Client: My target is the Gallaecimonas peptidase M15B and M15C, a VanY/endolysin D,D-carboxypeptidase: MSDFSSDSWPDLVLTGRYVGHLRDLGGQRLAAATASAFETLQAAARKDGFALTIASSFRDFERQEQIFSGKWRGVRPVHDDAGRPLDLAAMSDEQKLLAILRFSALPGASRHHWGTDLDLYCARAQGSAPLGLTPQEYGPGGSQHDFALWLRDAAPGFDFFLPYDQDRGGVAVEPWHLSYAPQAVPLLKRLSVGKLADTLNYGQVTGREVIVPRLEELMARFITNVSEP

The starting nanobody is: QVQLVESGGGLVQAGGSLRLSCAASGSISSIYSMGWYRQAPGKQRELVAVINREGRTLYADSVEGRSTISSDNAKNTVYLQLSSLKPEDTAVYYCNAEILPPGSTPIYYEYWGQGTQVTVSS

Modelled complex:
């Protein structure tokens, strides 16, 4: 009974450090109820001519830490809103942190950690072209635009919402990103500054000396600053 | 499609050195970074080292100071020099290539080699 309610899941789920609630779905991992809801959405998409496909789903703590530290150290690029690479050497640590968080979650704070969140595209519209997950692909004139409009309109009927549906000064708009509200909303309420600080220290996350003193601000700006389903 | 061919694995005595090579071919223009992961028996695959096209590197703590990753971008080949080898470095070492599309998301398309065995004897 309790396996459908995310309230009963261990706290390690919040930070991407637990996988016992996940099921495999074609090489992607999702919480079971999220996977079932996705399959229903996918069937509806097919009836409307869209080949609904998962670009990414569950991401564990270690993978998110690798992405974040790669950006912090300049191994991975950090871009501005126009998609241009930023010169991190010219930025303070605080400026660098905010630029990274515009497009990438702190390790331990990614919604992908929960198994409730998906990045989606239409495989028919994409063909063999590599998917970039860019606003241009999903906006007017882009190959994913018709799919993006369909997804936004259809998602609420299947209990999904778009947490980054408009720019609220936190994470940039992500028209590809759906979240399963019945499981994700309670999990977000359980995440706290204390749990996140503990997790950053556990992982010895690069930049934590800059991050931890600001976690209340960062939580408010980048983590809880999402749309309401 | 990207193909990755590893070479240079084998048996080495503790304290010794080994150099691994990984050559990429196919649709290589979109590769942003290449690197090495390893998997010991009964353990999860773990990062060893990554280098990007600008030559910037990231090392796992377990090998920092004992490994050097380098690249020859003209040949699309990445090298991992391992030194001061220990029995706990015994693993299958996998080459990895990541395609980092431009844009906002940290989604990475990646390719893997077949793996090369490194065995460090006492």

Where does it sit?

Consultant: Against the target's helical R63, Q66 and I67, loop residues 74–77 and 131–133, and F103. CDR2 lies by the first loop, while CDR3 reaches both. Numbering is sequential along each chain; replacements belong to the binder, their contact partners to the target. All structures and outcomes here are computed, not measured.

Client: Is L58M with T105N expected to keep, gain or lose binding?

Consultant: Likely a large gain. In CDR2, L58 touches R73, whereas flexible methionine also covers S69 and G70. In CDR3, N105 trades threonine's L133 contact for packing and a backbone hydrogen bond with F103. Either could be responsible. This becomes the parent, our best design so far.

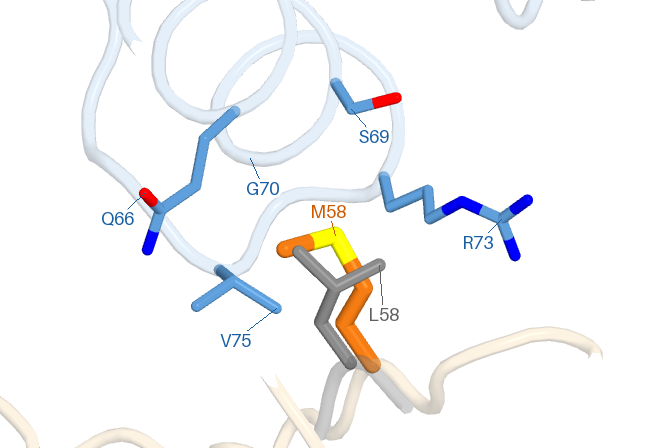
L58M near target S69, G70 and R73, with the old side chain gray, the new orange and target residues blue. The close-ups each come from a single predicted structure, whose polar contacts are dashed; the text goes by what most predictions agree on, which may be fewer bonds.

Client: Gain, loss or no change from P102H with I107V?

Consultant: A large predicted loss. CDR3 position 102 only grazes the target either way. I107 rests against A55 and L133, which the shorter valine no longer reaches, and binder N105 leaves F103. Lost hydrophobic packing is a plausible cause. The parent stays.

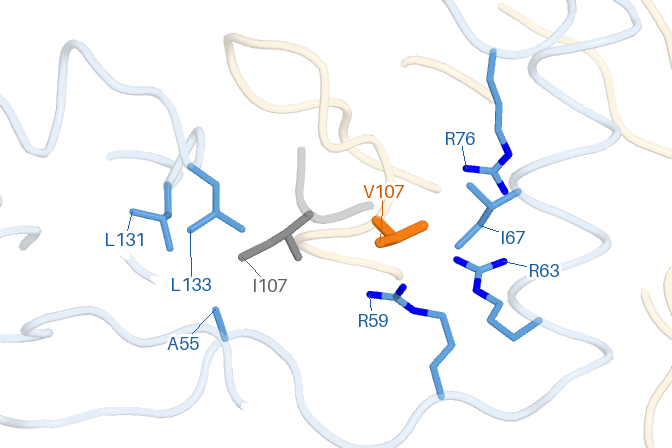
I107V with target A55, R59 and L133.

Client: What's the likely effect of N105D with Y108F?

Consultant: Likely a loss, so neither is kept. D105 gains a salt bridge to K71 but gives up F103, and binder S104 loses its backbone bond to K71. F108 retains tyrosine's I67 and R76 contacts and adds R63. The new charge pairing apparently cannot compensate.

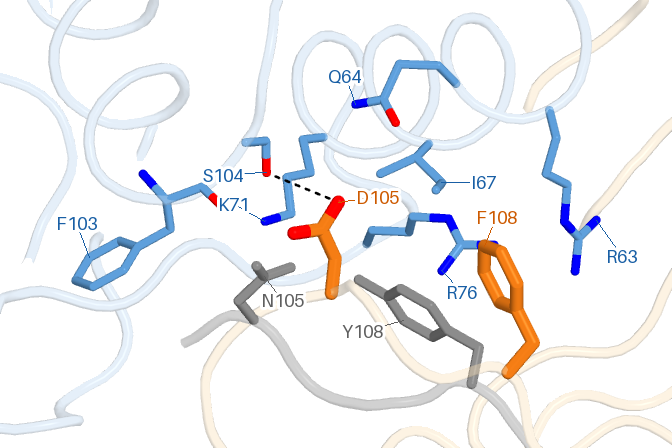
N105D and Y108F with target I67, K71, R76 and F103.

Client: I need something at least as good as the parent. Does E98A with E110L clear that bar?

Consultant: No, it is predicted to fall short. These CDR3 glutamates form salt bridges, E98 to R76 and E110 to R63. Uncharged replacements cannot: A98 touches P77, L110 merely brushes P130, and the pose shifts.

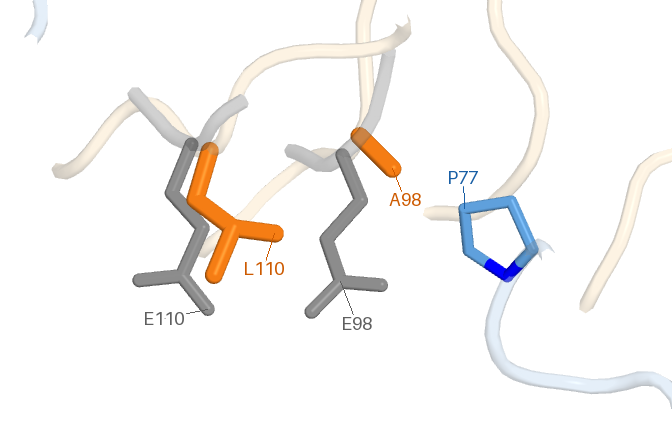
E98A and E110L near target P77, with the old binder overlaid on the new pose.

Client: Explain what S104K with I107R does to binding.

Consultant: It severely impairs predicted binding. In the parent, binder S104 contacts K71 and F103, and I107 contacts A55 and L133. The variant has no reliable placement, so I can only suspect that long, positive side chains suit this arginine-bearing site poorly.

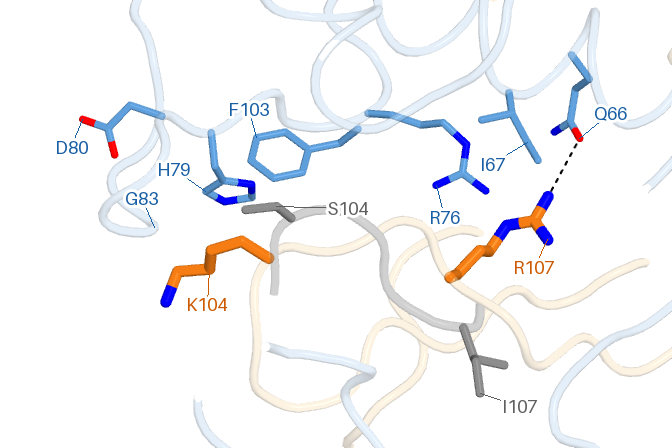
S104K and I107R with target I67, R76, H79 and F103.

Client: G103F with Y108D: good idea or bad?

Consultant: Bad; predicted binding drops sharply. Phenylalanine reaches G83, T134 and P135, where glycine hardly engages anything, but aspartate abandons the ring's I67 and R76 contacts. The pose moves and binder N105 loses target F103, perhaps because the new bulk displaces CDR3.

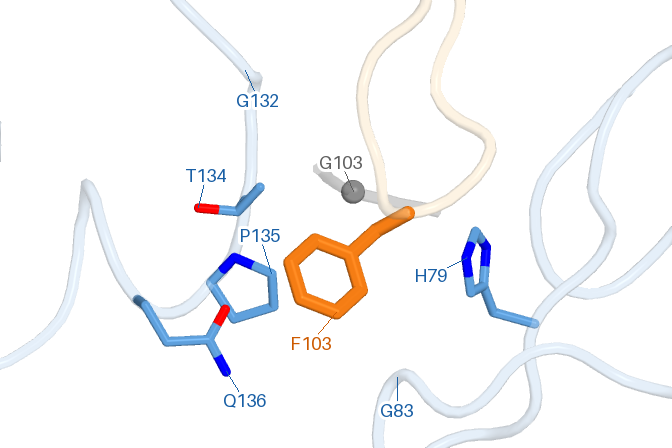
G103F with target G83, T134 and P135.

Client: Should N52S with S104R keep, gain or lose binding?

Consultant: Likely lose a great deal. N52 in CDR2 hydrogen-bonds to the G74 and V75 backbone, and serine seems too short to do so. R104 lies against H79 and F103 but lacks the earlier K71 bond. The parent is still the first round's design.

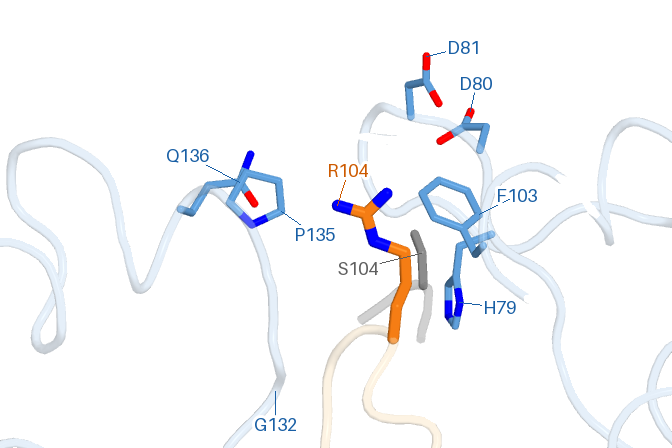
S104R with target H79 and F103.

Client: Gain, loss or no change from Y32N with P106H?

Consultant: A large predicted gain, making this the parent. In CDR1, Y32's packing against P77 gives way to an asparagine hydrogen bond with the V75 backbone. P106 only skims G132, whereas histidine bonds to the F103 backbone and nestles among F103, L133, E174 and W176. A polar ring plausibly suits that partly aromatic pocket. Binder S104 also switches to bonding with H79 and G132.

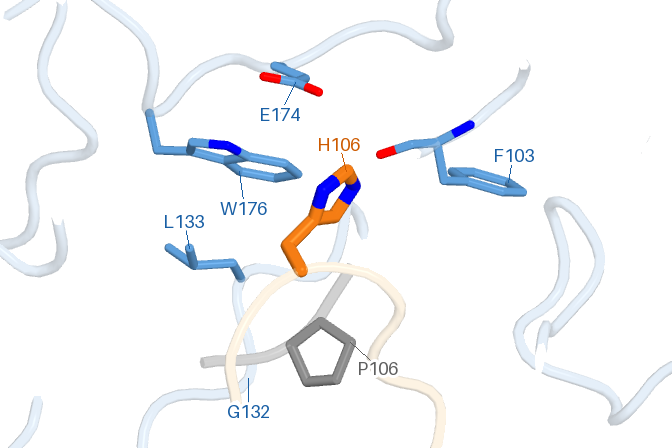
P106H with target F103, L133, E174 and W176.

Client: What's the likely effect of N32Y with H106G?

Consultant: Likely a loss, so the parent stands. Tyrosine meets R76 and P77 but forfeits the V75 bond, and glycine leaves histidine's pocket empty. Both positions change again, so their contributions remain entangled.

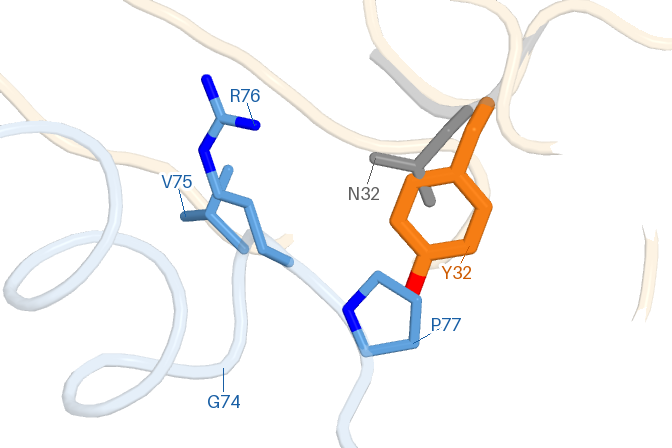
N32Y with target V75, R76 and P77.

Client: Does S104Y with Y108D at least match the parent?

Consultant: No, it is expected to fall short. Tyrosine loses serine's bonds to H79 and G132, and binder H106 loses its F103 bond. D108 replaces ring packing against R76 with salt bridges to R63 and R76, but these apparently don't offset the disturbed CDR3 contacts.

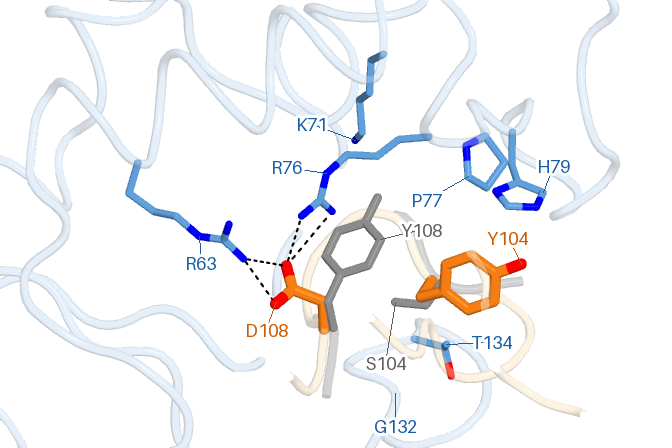
S104Y and Y108D with target R63, R76, H79 and G132.

Client: Explain what N52Y with H106M does.

Consultant: It badly impairs predicted binding, leaving no trustworthy pose. It removes the amide bonded to G74 and V75 and the ring bonded to F103. Either loss could matter.

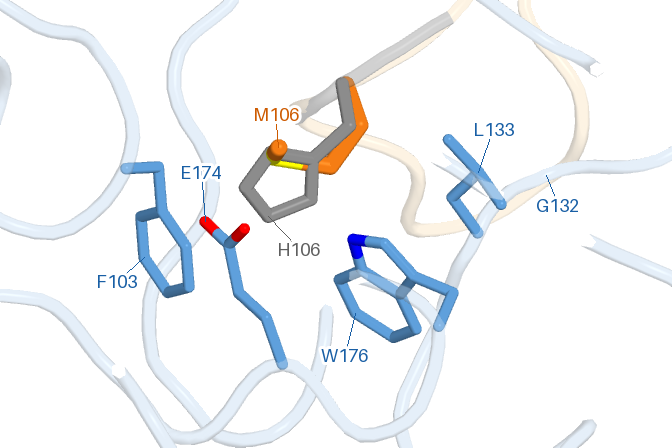
H106M with target F103, L133 and W176.

Client: M58L with N105S: good idea or bad?

Consultant: Neither, really. Predicted binding holds about steady, and the parent stays. Leucine keeps S69 and R73, dropping G70. Serine, like asparagine in this parent, bonds with K71 and H79 and touches F103, suggesting that either small polar residue serves.

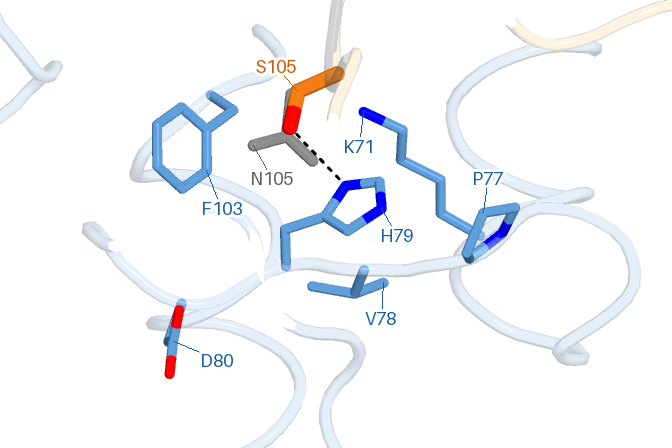
N105S with target K71, H79 and F103.

Client: Is P101W with N105W expected to keep, gain or lose binding?

Consultant: Likely lose heavily. W101 exchanges proline's L131 and G132 contacts for P130. W105 spreads onto A82, G83, T134 and P135, but asparagine's hydrogen bonds vanish, as do those from binder S104 to H79 and H106 to F103. Extra surface seems a poor substitute.

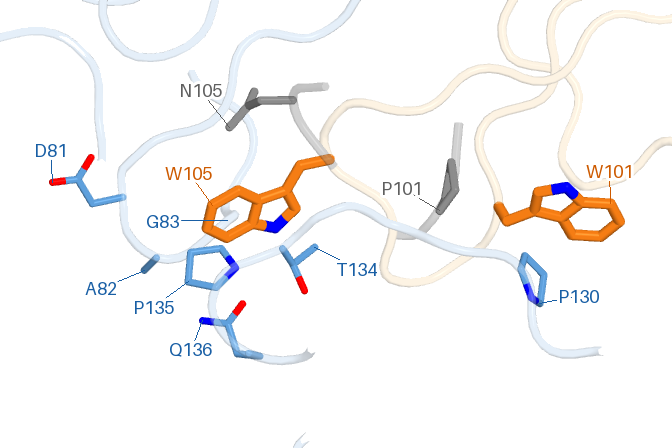
N105W and P101W with target G83, P130, T134 and P135.

Client: Gain, loss or no change from E98D with I107T?

Consultant: A predicted loss. Aspartate keeps the charge but loses the R76 salt bridge, presumably for lack of reach. Smaller, more polar threonine retains G132 but lets go of isoleucine's hydrophobic partners L131 and L133.

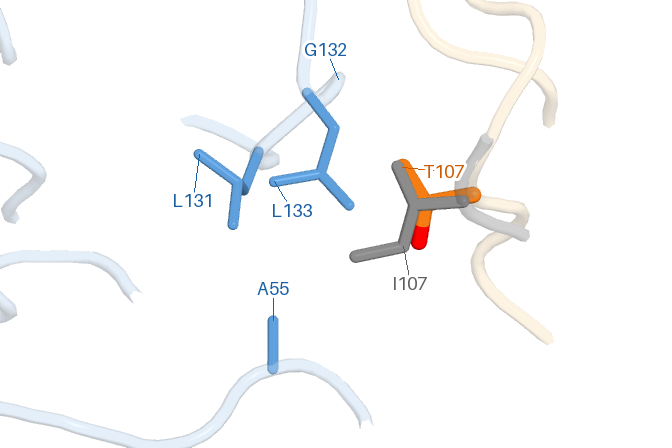
I107T with target L131, G132 and L133.

Client: What's the likely effect of R56N with E110Q?

Consultant: Likely a gain, and this becomes the parent. In CDR2, R56 simply leans on G74; asparagine bonds to its backbone and also touches V75. Q110 gives up the R63 salt bridge, which therefore looks dispensable. The new bond may explain the gain, though neither replacement appears alone.

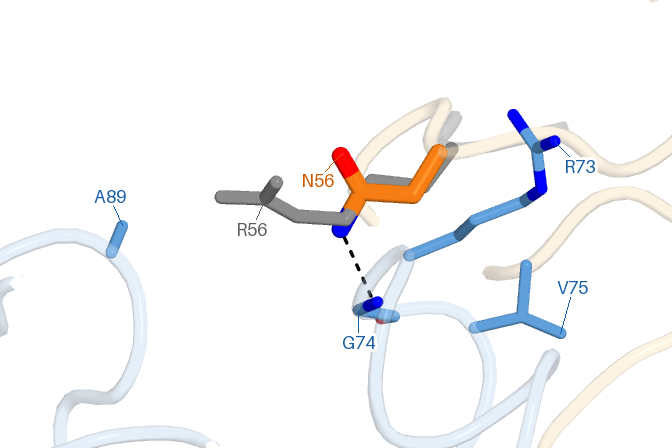
R56N with target G74 and V75.

Client: Does E98Q with Y108R meet the parent's standard?

Consultant: No, it is predicted to fall far short. Glutamine has the length but not the charge to pair with R76. R108 leaves R76 for A55 and L133, possibly repelled, and binder H106 loses packing with F103 and W176.

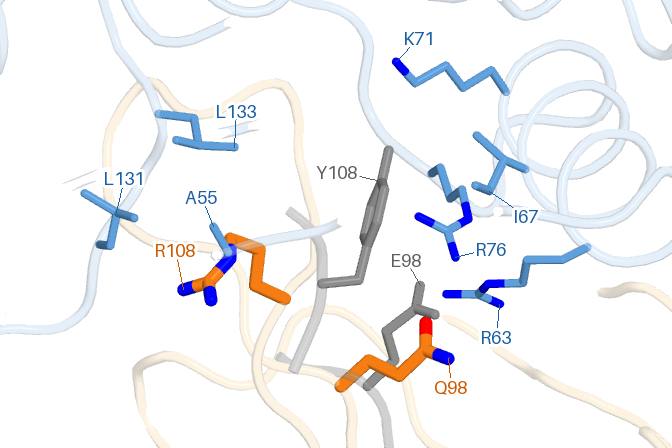
Y108R and E98Q with target A55, R76 and L133.

Client: Which design is best overall?

Consultant: The one carrying Y32N, R56N, L58M, T105N, P106H and E110Q. Its modelled interface is confident, and its predicted binding far exceeds the start's: QVQLVESGGGLVQAGGSLRLSCAASGSISSINSMGWYRQAPGKQRELVAVINREGNTMYADSVEGRSTISSDNAKNTVYLQLSSLKPEDTAVYYCNAEILPPGSNHIYYQYWGQGTQVTVSS

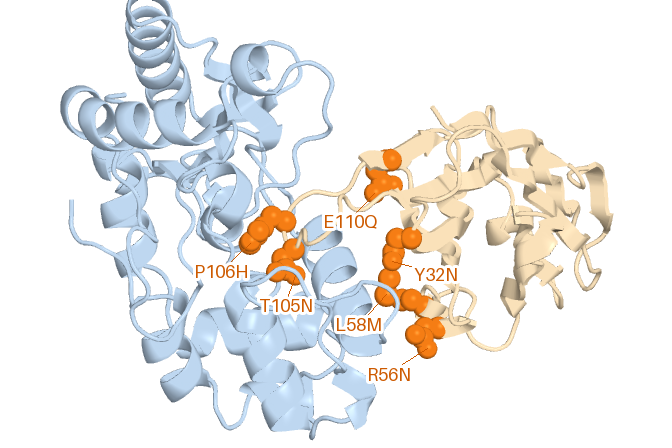
The final complex, target pale blue and binder pale orange, with changed side chains as orange spheres.

Client: What does this target want from a binder?

Consultant: The predictions favor asparagines at binder positions 32, 52 and 56, bonding to the target's G74–V75 backbone, with methionine or leucine at 58. Target R76 is best met by glutamate at 98 and tyrosine at 108. In CDR3, they favor serine at 104, a small neutral polar residue at 105, histidine at 106 against F103 and W176, and isoleucine at 107 along L131–L133.

Since replacements come in pairs, these preferences are inferences. The predictions argue against bulky replacements at 101 and 103–105, positive charge at 104, 107 or 108, shortening 52 or 107, and shortening or neutralizing E98.